Biochemist: The target is a histidine phosphotransferase from Paracoccaceae.

Target sequence: MTDPAQQLAALVGSRLCHDLISPIGAIGNGVELMALDPRPKPAEIALLADSVASANARLRFFRIAFGVATQGQSTSRIEIVPLLGDLYRTGRIAVDWTSPVDLSRAEVKLAFLLILCAEHAIPTGGNIKVVHDDNGWHITAASPRLRHDSALWSLLDTPFGGPEVEPAQVQFPLAGLMLDHLARRVTVDVALTNLTISF

Starting nanobody sequence: EVQLVESGGGVVQPGRSLRLSCAASGFTISTYNMHWVRQAPGKGLEWIGWIARRGLKAYNPSLKSLVTISRDDSTNTLYLQMNSLRAEDTAIYYCAREYPGGSEGILDYWGKGTLVTVSS

This is the structural model for those sequences.
């Protein structure tokens, strides 16, 4: 019988490996193609550089979302906005971030975990808007088609003793644990074409 | 044995409010995610909303301005407050318990339902 904390650690490991295999494979394929022709074209170099930037952005995002965050640590919007820009430059989801410059590292970790939860709600893509202001944090996912799984979203309330999750869903119990750690109350407001998480 | 008993249904005029109750026995209501679901005549089931074990709530977007789910742990009772009722809200209203052992949100126990008729 596996301890729940050990299970979460294994799920995070599986998530990391799964999400990084594709961009690393693309980098490897690009290098192999350039080795076949020793005169690299500028467009081939640019595509490879984009793949490396995308992989680095994914890794930096995961460090913040899954890494250790001590209360009292700070981080900056100046680091976060370019990271999210690099990560979401291409693909079916756009992310907009509006906040003060100086941010709590622990709150940013929670916000990043909630971005991953919001991604789950918009499987065909859409927009995620993150706002931190005097009223707290608000993460809004907007799409013509929303998915809301009560069992998964209940993990924000009670992260253990509920349904088991797959690696792609590990953000839900982790966000619930982070909410408990920060002693923060969460609300989830579901509308026809958007879902808003507030803490 | 697990039982859920809905009450508070009846005939009500359009524009009025109504509060439904769901008395739970055989389990502690605050240890399960709980749901309200309704079925209008000749229609399929329509999910209304849920309340998680420590109070996180979510609602069907088309109904959220009309309904509020609450729970009284001391009486082991789930509530559905409905406001500004319309003829289309005529339905049998069920409370249901979510099975905690799976990741699918399966509802394992249901009440028999309480009929709400919105009619002038």

Structural biologist: The structures and outcomes here are all computed, so experiments might show something different.

Biochemist: Numbering sequentially along each chain, is the nanobody's Asn33Asp variant a weaker or stronger partner for the target?

Structural biologist: Much weaker, the predictions suggest. Asn33, in CDR1, hydrogen-bonds to the target's Ser154, and with aspartate no reliable complex emerges. Aspartate has nearly the same shape, so the likely trouble is its negative charge or the loss of the amide's hydrogen-bond donor.

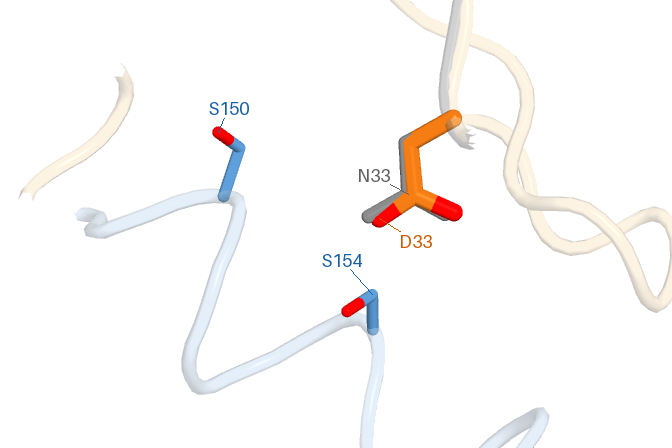
Asn33Asp overlaid on the starting pose, with the old side chain gray, the new one orange and target Ser150 and Ser154 blue. The close-ups each come from a single predicted structure, whose polar contacts are dashed; the description keeps to bonds found in a majority of the models.

Biochemist: Weaker or stronger: the binder with Ala52Trp?

Structural biologist: Far weaker, as modelled. Ala52, in CDR2, rests its methyl group against the target's Ser154 and Asp157. The tryptophan candidate has no convincing bound arrangement, probably because an indole ring cannot fit in that space.

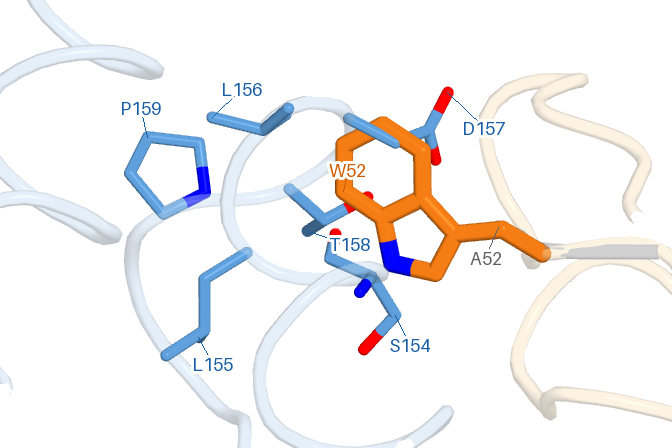
Ala52Trp overlaid on the starting pose, beside target Ser154 through Pro159.

Biochemist: Does Asn33Tyr improve binding to the target?

Structural biologist: No, it makes predicted binding much worse, and the binder can't be placed with confidence. Tyrosine can donate a hydrogen bond, but from the far end of a bulky ring, presumably out of position to replace asparagine's bond to target Ser154.

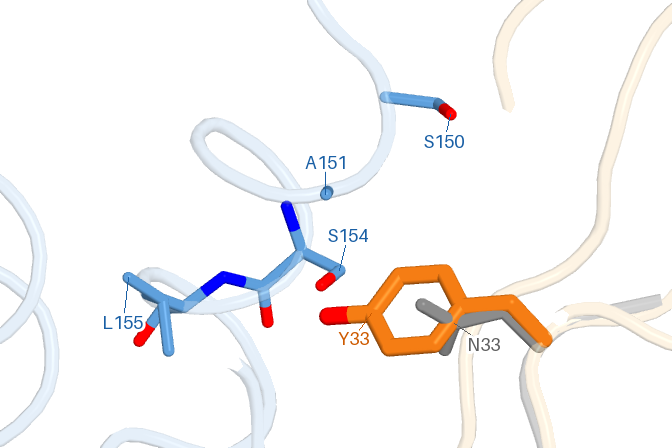
Asn33Tyr overlaid on the starting pose, near target Ser150, Ala151, Ser154 and Leu155.

Biochemist: How would binding shift if the binder took on Arg53Asn?

Structural biologist: It would be expected to weaken sharply. In CDR2, Arg53 lies against target Thr158, hydrogen-bonds to the backbone of target Phe160 and Gly161, and bonds through its own backbone to target Asp157. Asparagine gives no dependable pose. It may neither keep those contacts nor offer the loop anything in exchange.

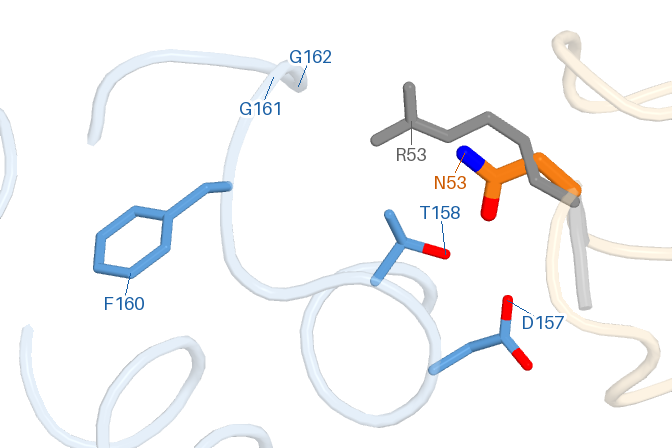
Arg53Asn overlaid on the starting pose, near target Asp157, Thr158, Phe160 and Gly161.

Biochemist: Is the Asn33Arg candidate a weaker or stronger partner?

Structural biologist: Far weaker, by prediction, with no trustworthy complex to inspect. Aspartate, tyrosine and arginine all fare badly here, which suggests that the contact with target Ser154 calls for a compact, neutral, polar side chain.

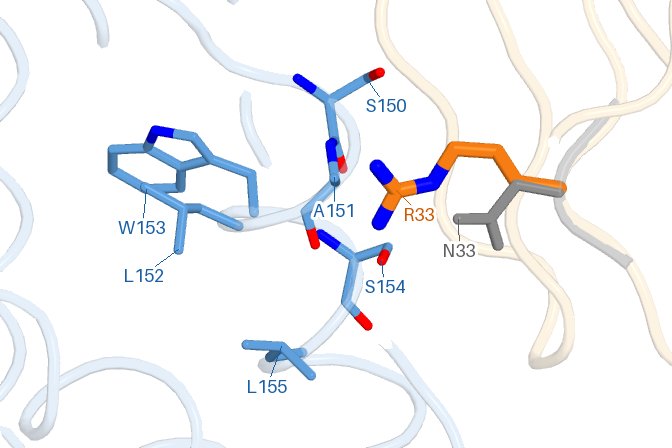
Asn33Arg overlaid on the starting pose, beside target Ser150 through Leu155.

Biochemist: Weaker or stronger with Ala52Ser?

Structural biologist: Much weaker in the predictions, and the binding mode becomes uncertain. Serine adds only a hydroxyl to the methyl that meets target Ser154 and Asp157. Together with tryptophan, that implies a snug spot that tolerates little extra bulk or buried polarity.

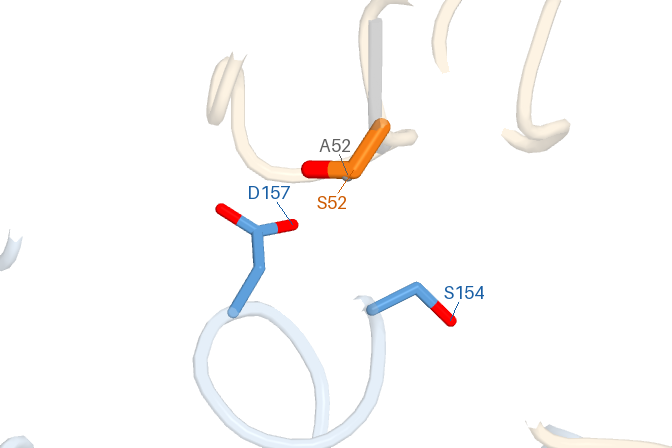
Ala52Ser overlaid on the starting pose, with target Ser154 and Asp157.

Biochemist: Does Ser103Asp improve binding?

Structural biologist: No, computed binding is far worse. Ser103, in CDR3, only grazes the target's Asp149, Ala151, Pro163 and Glu164, and the aspartate candidate finds no well-defined placement. Repulsion from those acidic neighbors is a plausible cause.

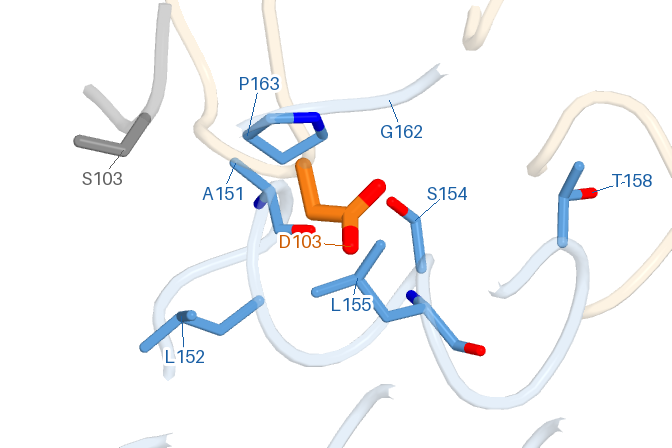
Ser103Asp overlaid on the starting pose, near target Ala151, Leu152, Leu155 and Pro163.

Biochemist: How would binding shift with Gly102Ser?

Structural biologist: It would probably strengthen, according to the model, so this candidate becomes the working design. Gly102, in CDR3, brushes target Pro163, and serine adds only a light touch on target Ala151. Nearby, though, the binder's Glu98 now settles against Ala151, and its Ser103 against target Leu152. Replacing a flexible glycine may help position the loop.

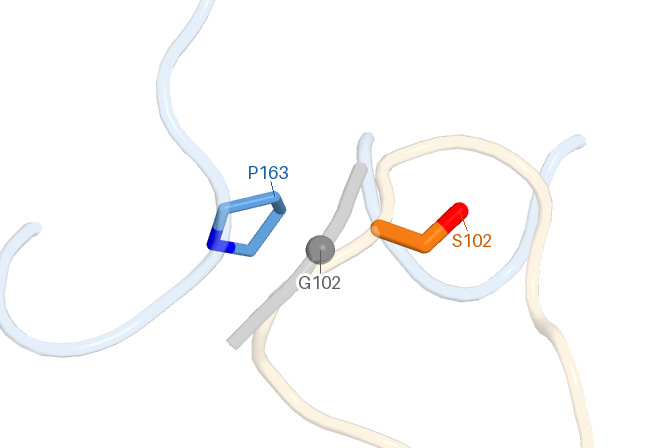
Gly102Ser beside target Pro163.

Biochemist: With Arg53Pro added, is the binder a weaker or stronger partner?

Structural biologist: Much stronger, it appears from the predictions, and the mutation joins Gly102Ser in the working design. Proline stays against target Thr158 but gives up this position's hydrogen bonds to target Asp157, Phe160 and Gly161. The binder's Trp50 also loses its hydrogen bond to target His148, and its Ser103 comes away from target Leu152. Those losses don't explain a gain. Proline's ring may hold CDR2 in a favorable shape, which asparagine could not do.

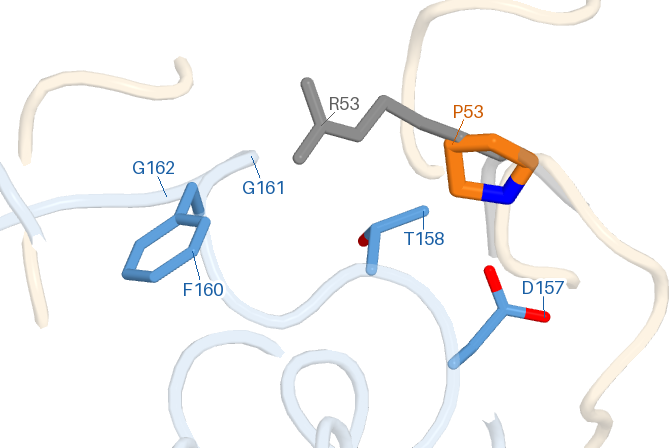
Arg53Pro with target Asp157, Thr158, Phe160 and Gly161.

Biochemist: Weaker or stronger: that design with Ser103Thr?

Structural biologist: Neither, as computed, so serine stays. Where serine skims target Ala151 and Pro163, threonine, with its extra methyl, sits against target Leu152 and Pro163. The binder's Glu98 also gains packing with target Ser150, but the added contact brings no clear benefit.

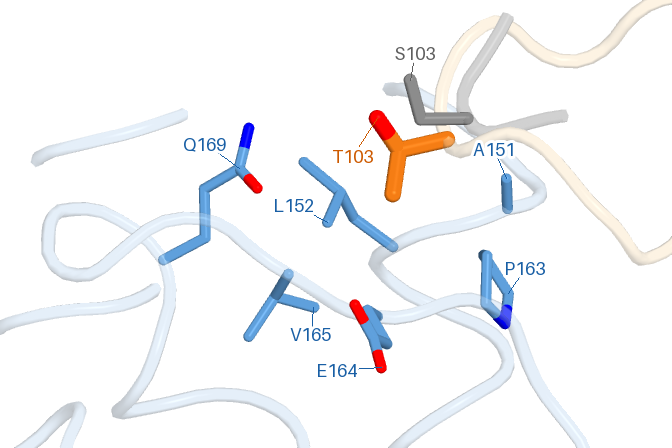
Ser103Thr among target Ala151, Leu152, Pro163 and Glu164.

Biochemist: Does His35Tyr improve binding?

Structural biologist: No, it is predicted to make binding far worse. His35, in CDR1, hardly reaches target Ser150, yet tyrosine leaves no credible complex. So faint a contact doesn't account for that; perhaps the larger ring displaces neighboring binder side chains.

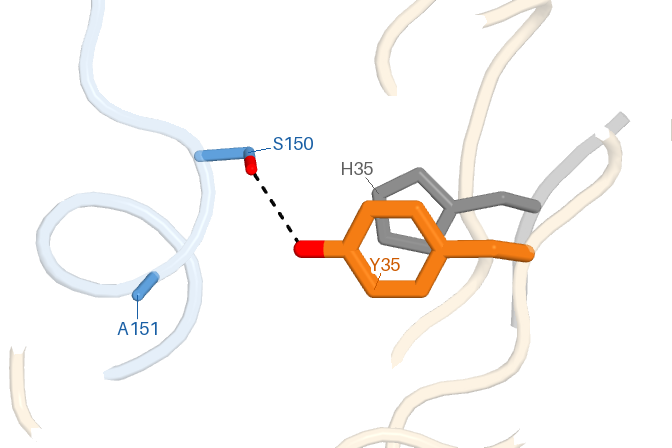
His35Tyr near target Ser150 and Ala151.

Biochemist: How would binding shift if the binder took on Glu98Leu?

Structural biologist: It would likely weaken a great deal, going by the model. Glu98, in CDR3, hydrogen-bonds to target Ser150, whereas leucine can only lean on target Ala151. The binder also loses the bonds from Asn33 to target Ser154 and from Arg54 to the backbone of target Asp157, although Trp50 regains its bond to target His148. The carboxylate seems to help seat the wider polar interface.

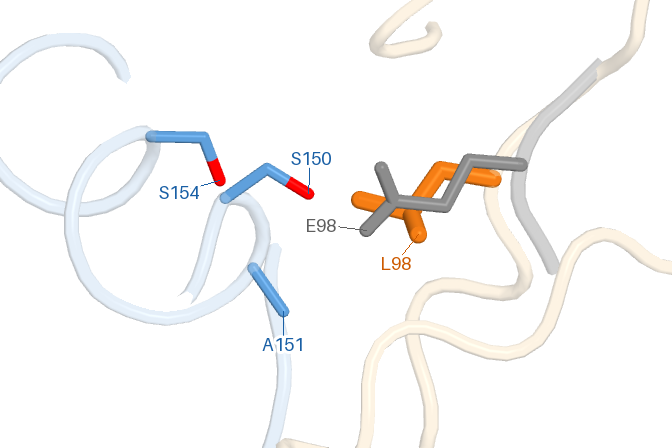
Glu98Leu with target Ser150, Ala151 and Ser154.

Biochemist: Is the Pro100Lys candidate a weaker or stronger partner?

Structural biologist: Stronger, the prediction indicates, and it enters the working design. Both proline and lysine at this CDR3 position make only glancing contact with target Gly161, Gly162 and Pro163, so the contacts leave the gain unexplained. A freer backbone or a positive charge near a fairly acidic surface might contribute.

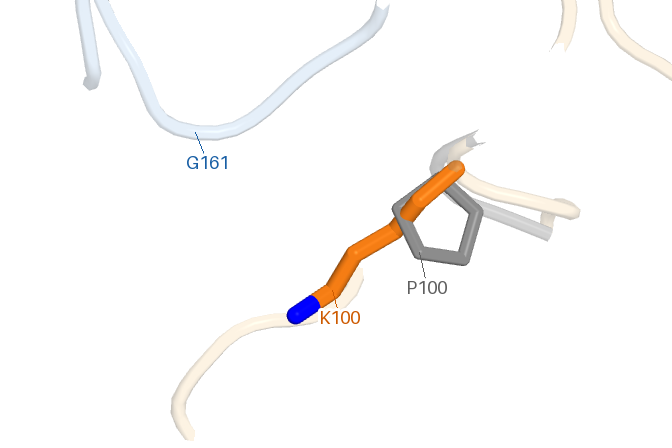
Pro100Lys beside target Gly161.

Biochemist: Weaker or stronger: the binder with Gly101Ile?

Structural biologist: Weaker, as modelled, so glycine stays. Either residue just grazes target Pro163, though the binder's Ser103 now fits more closely against that proline. The contacts show no obvious penalty; a branched side chain may hinder a CDR3 bend that glycine allows.

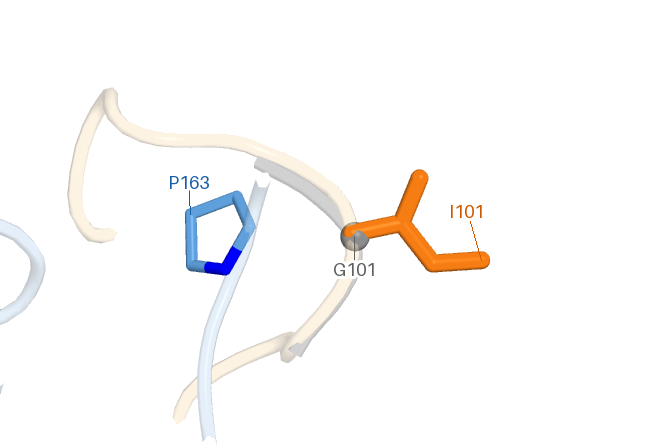
Gly101Ile beside target Pro163.

Biochemist: Does Gly105Arg improve binding?

Structural biologist: No, predicted binding gets worse. Gly105, in CDR3, lies at the fringe of target Ser150 and Ala151. Arginine brushes target Asp149 and Ser150 without forming a salt bridge, so it may add bulk to the loop for little return.

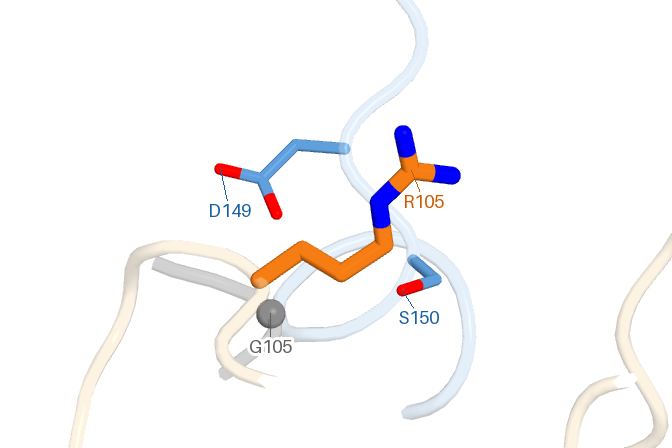
Gly105Arg near target Asp149 and Ser150.

Biochemist: How would binding shift with Arg54Lys?

Structural biologist: It would probably not shift, by the predictions, and arginine is kept. Arg54, in CDR2, forms a salt bridge with target Asp180 and a hydrogen bond to the backbone of target Asp157. Lysine loses both, but keeps its own backbone bond and packing with Asp157 and adds contact with target Thr158. That suggests the salt bridge is dispensable.

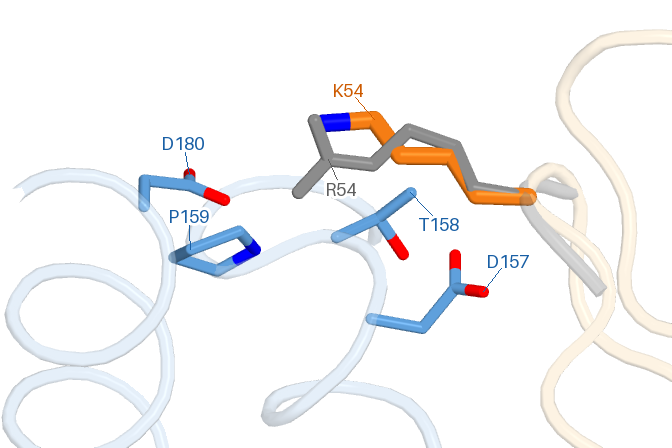
Arg54Lys with target Asp157, Thr158, Pro159 and Asp180.

Biochemist: Is the Leu56Lys candidate a weaker or stronger partner?

Structural biologist: Far weaker, as computed. Leu56, in CDR2, nestles against target Asp157, Val186, Thr187 and Val188, while its backbone hydrogen-bonds to Asp157. Lysine yields no reliable pose, plausibly because burying a charge against those valines is costly.

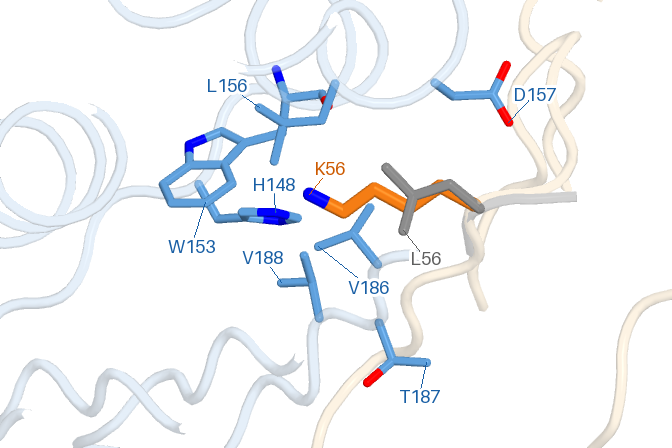
Leu56Lys overlaid on the working design's pose, near target Asp157, Val186, Thr187 and Val188.

Biochemist: Weaker or stronger: the binder with Ser102Arg?

Structural biologist: Much weaker in the model, so serine remains. Arginine touches target Ala151 and Pro163 as lightly as serine does, and the binder's Ser103 gains packing with Pro163. That doesn't explain the drop, though the loop may need a small residue here.

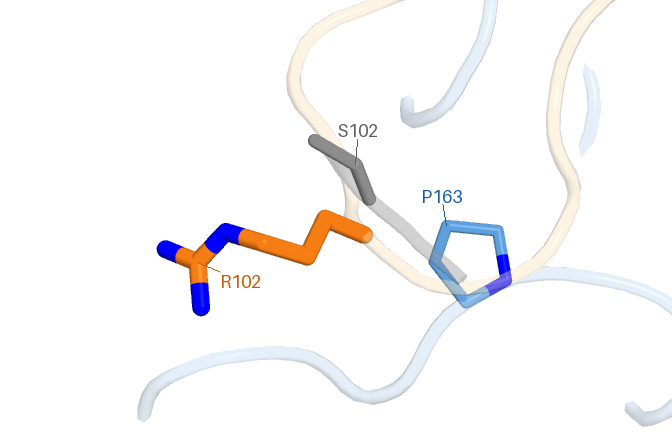
Ser102Arg beside target Pro163.

Biochemist: Which design comes out best overall?

Structural biologist: The one carrying Arg53Pro/Pro100Lys/Gly102Ser. It is predicted to bind far better than the starting nanobody, and its interface is modelled with confidence.

Its sequence: EVQLVESGGGVVQPGRSLRLSCAASGFTISTYNMHWVRQAPGKGLEWIGWIAPRGLKAYNPSLKSLVTISRDDSTNTLYLQMNSLRAEDTAIYYCAREYKGSSEGILDYWGKGTLVTVSS

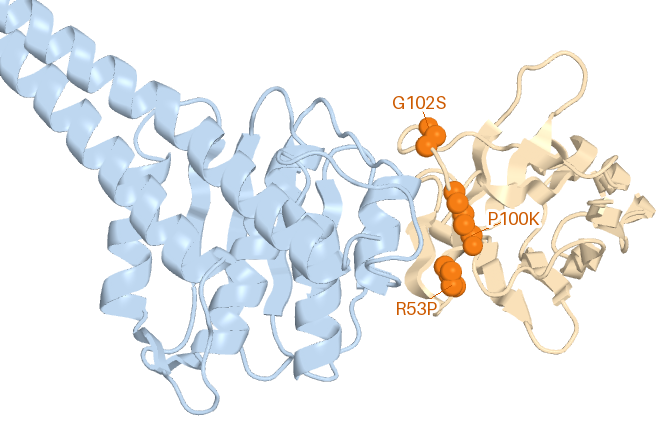
The whole complex, target pale blue and binder pale orange, with the Arg53Pro/Pro100Lys/Gly102Ser side chains as orange spheres.

Biochemist: So what does this target want from a binder?

Structural biologist: The predictions favor a close fit along the target's Ser150 to Thr158. On the binder, that means a compact amide at 33 for target Ser154 and glutamate at 98 for target Ser150. In CDR2 they favor tiny alanine at 52, rigid proline at 53 and hydrophobic leucine at 56, with the backbone of 54 through 56 hydrogen-bonding to target Asp157. Arginine and lysine serve about equally at 54.

The binder's Trp50 covers target His148, Ser150, Trp153 and Ser154. From the framework, Pro61 meets target Val190 through Leu192, and Lys64 pairs with target Asp189. No candidate varies these positions, so their importance is inferred from the structure alone.

Where CDR3 touches lightly, the predictions prefer lysine at 100, glycine at 101 and 105, serine at 102, and serine or threonine at 103. They argue against bulky residues at 101, 102 and 105, tyrosine at 35, an acid at 103, lysine at 56, and disturbing Asn33, Ala52 or Glu98.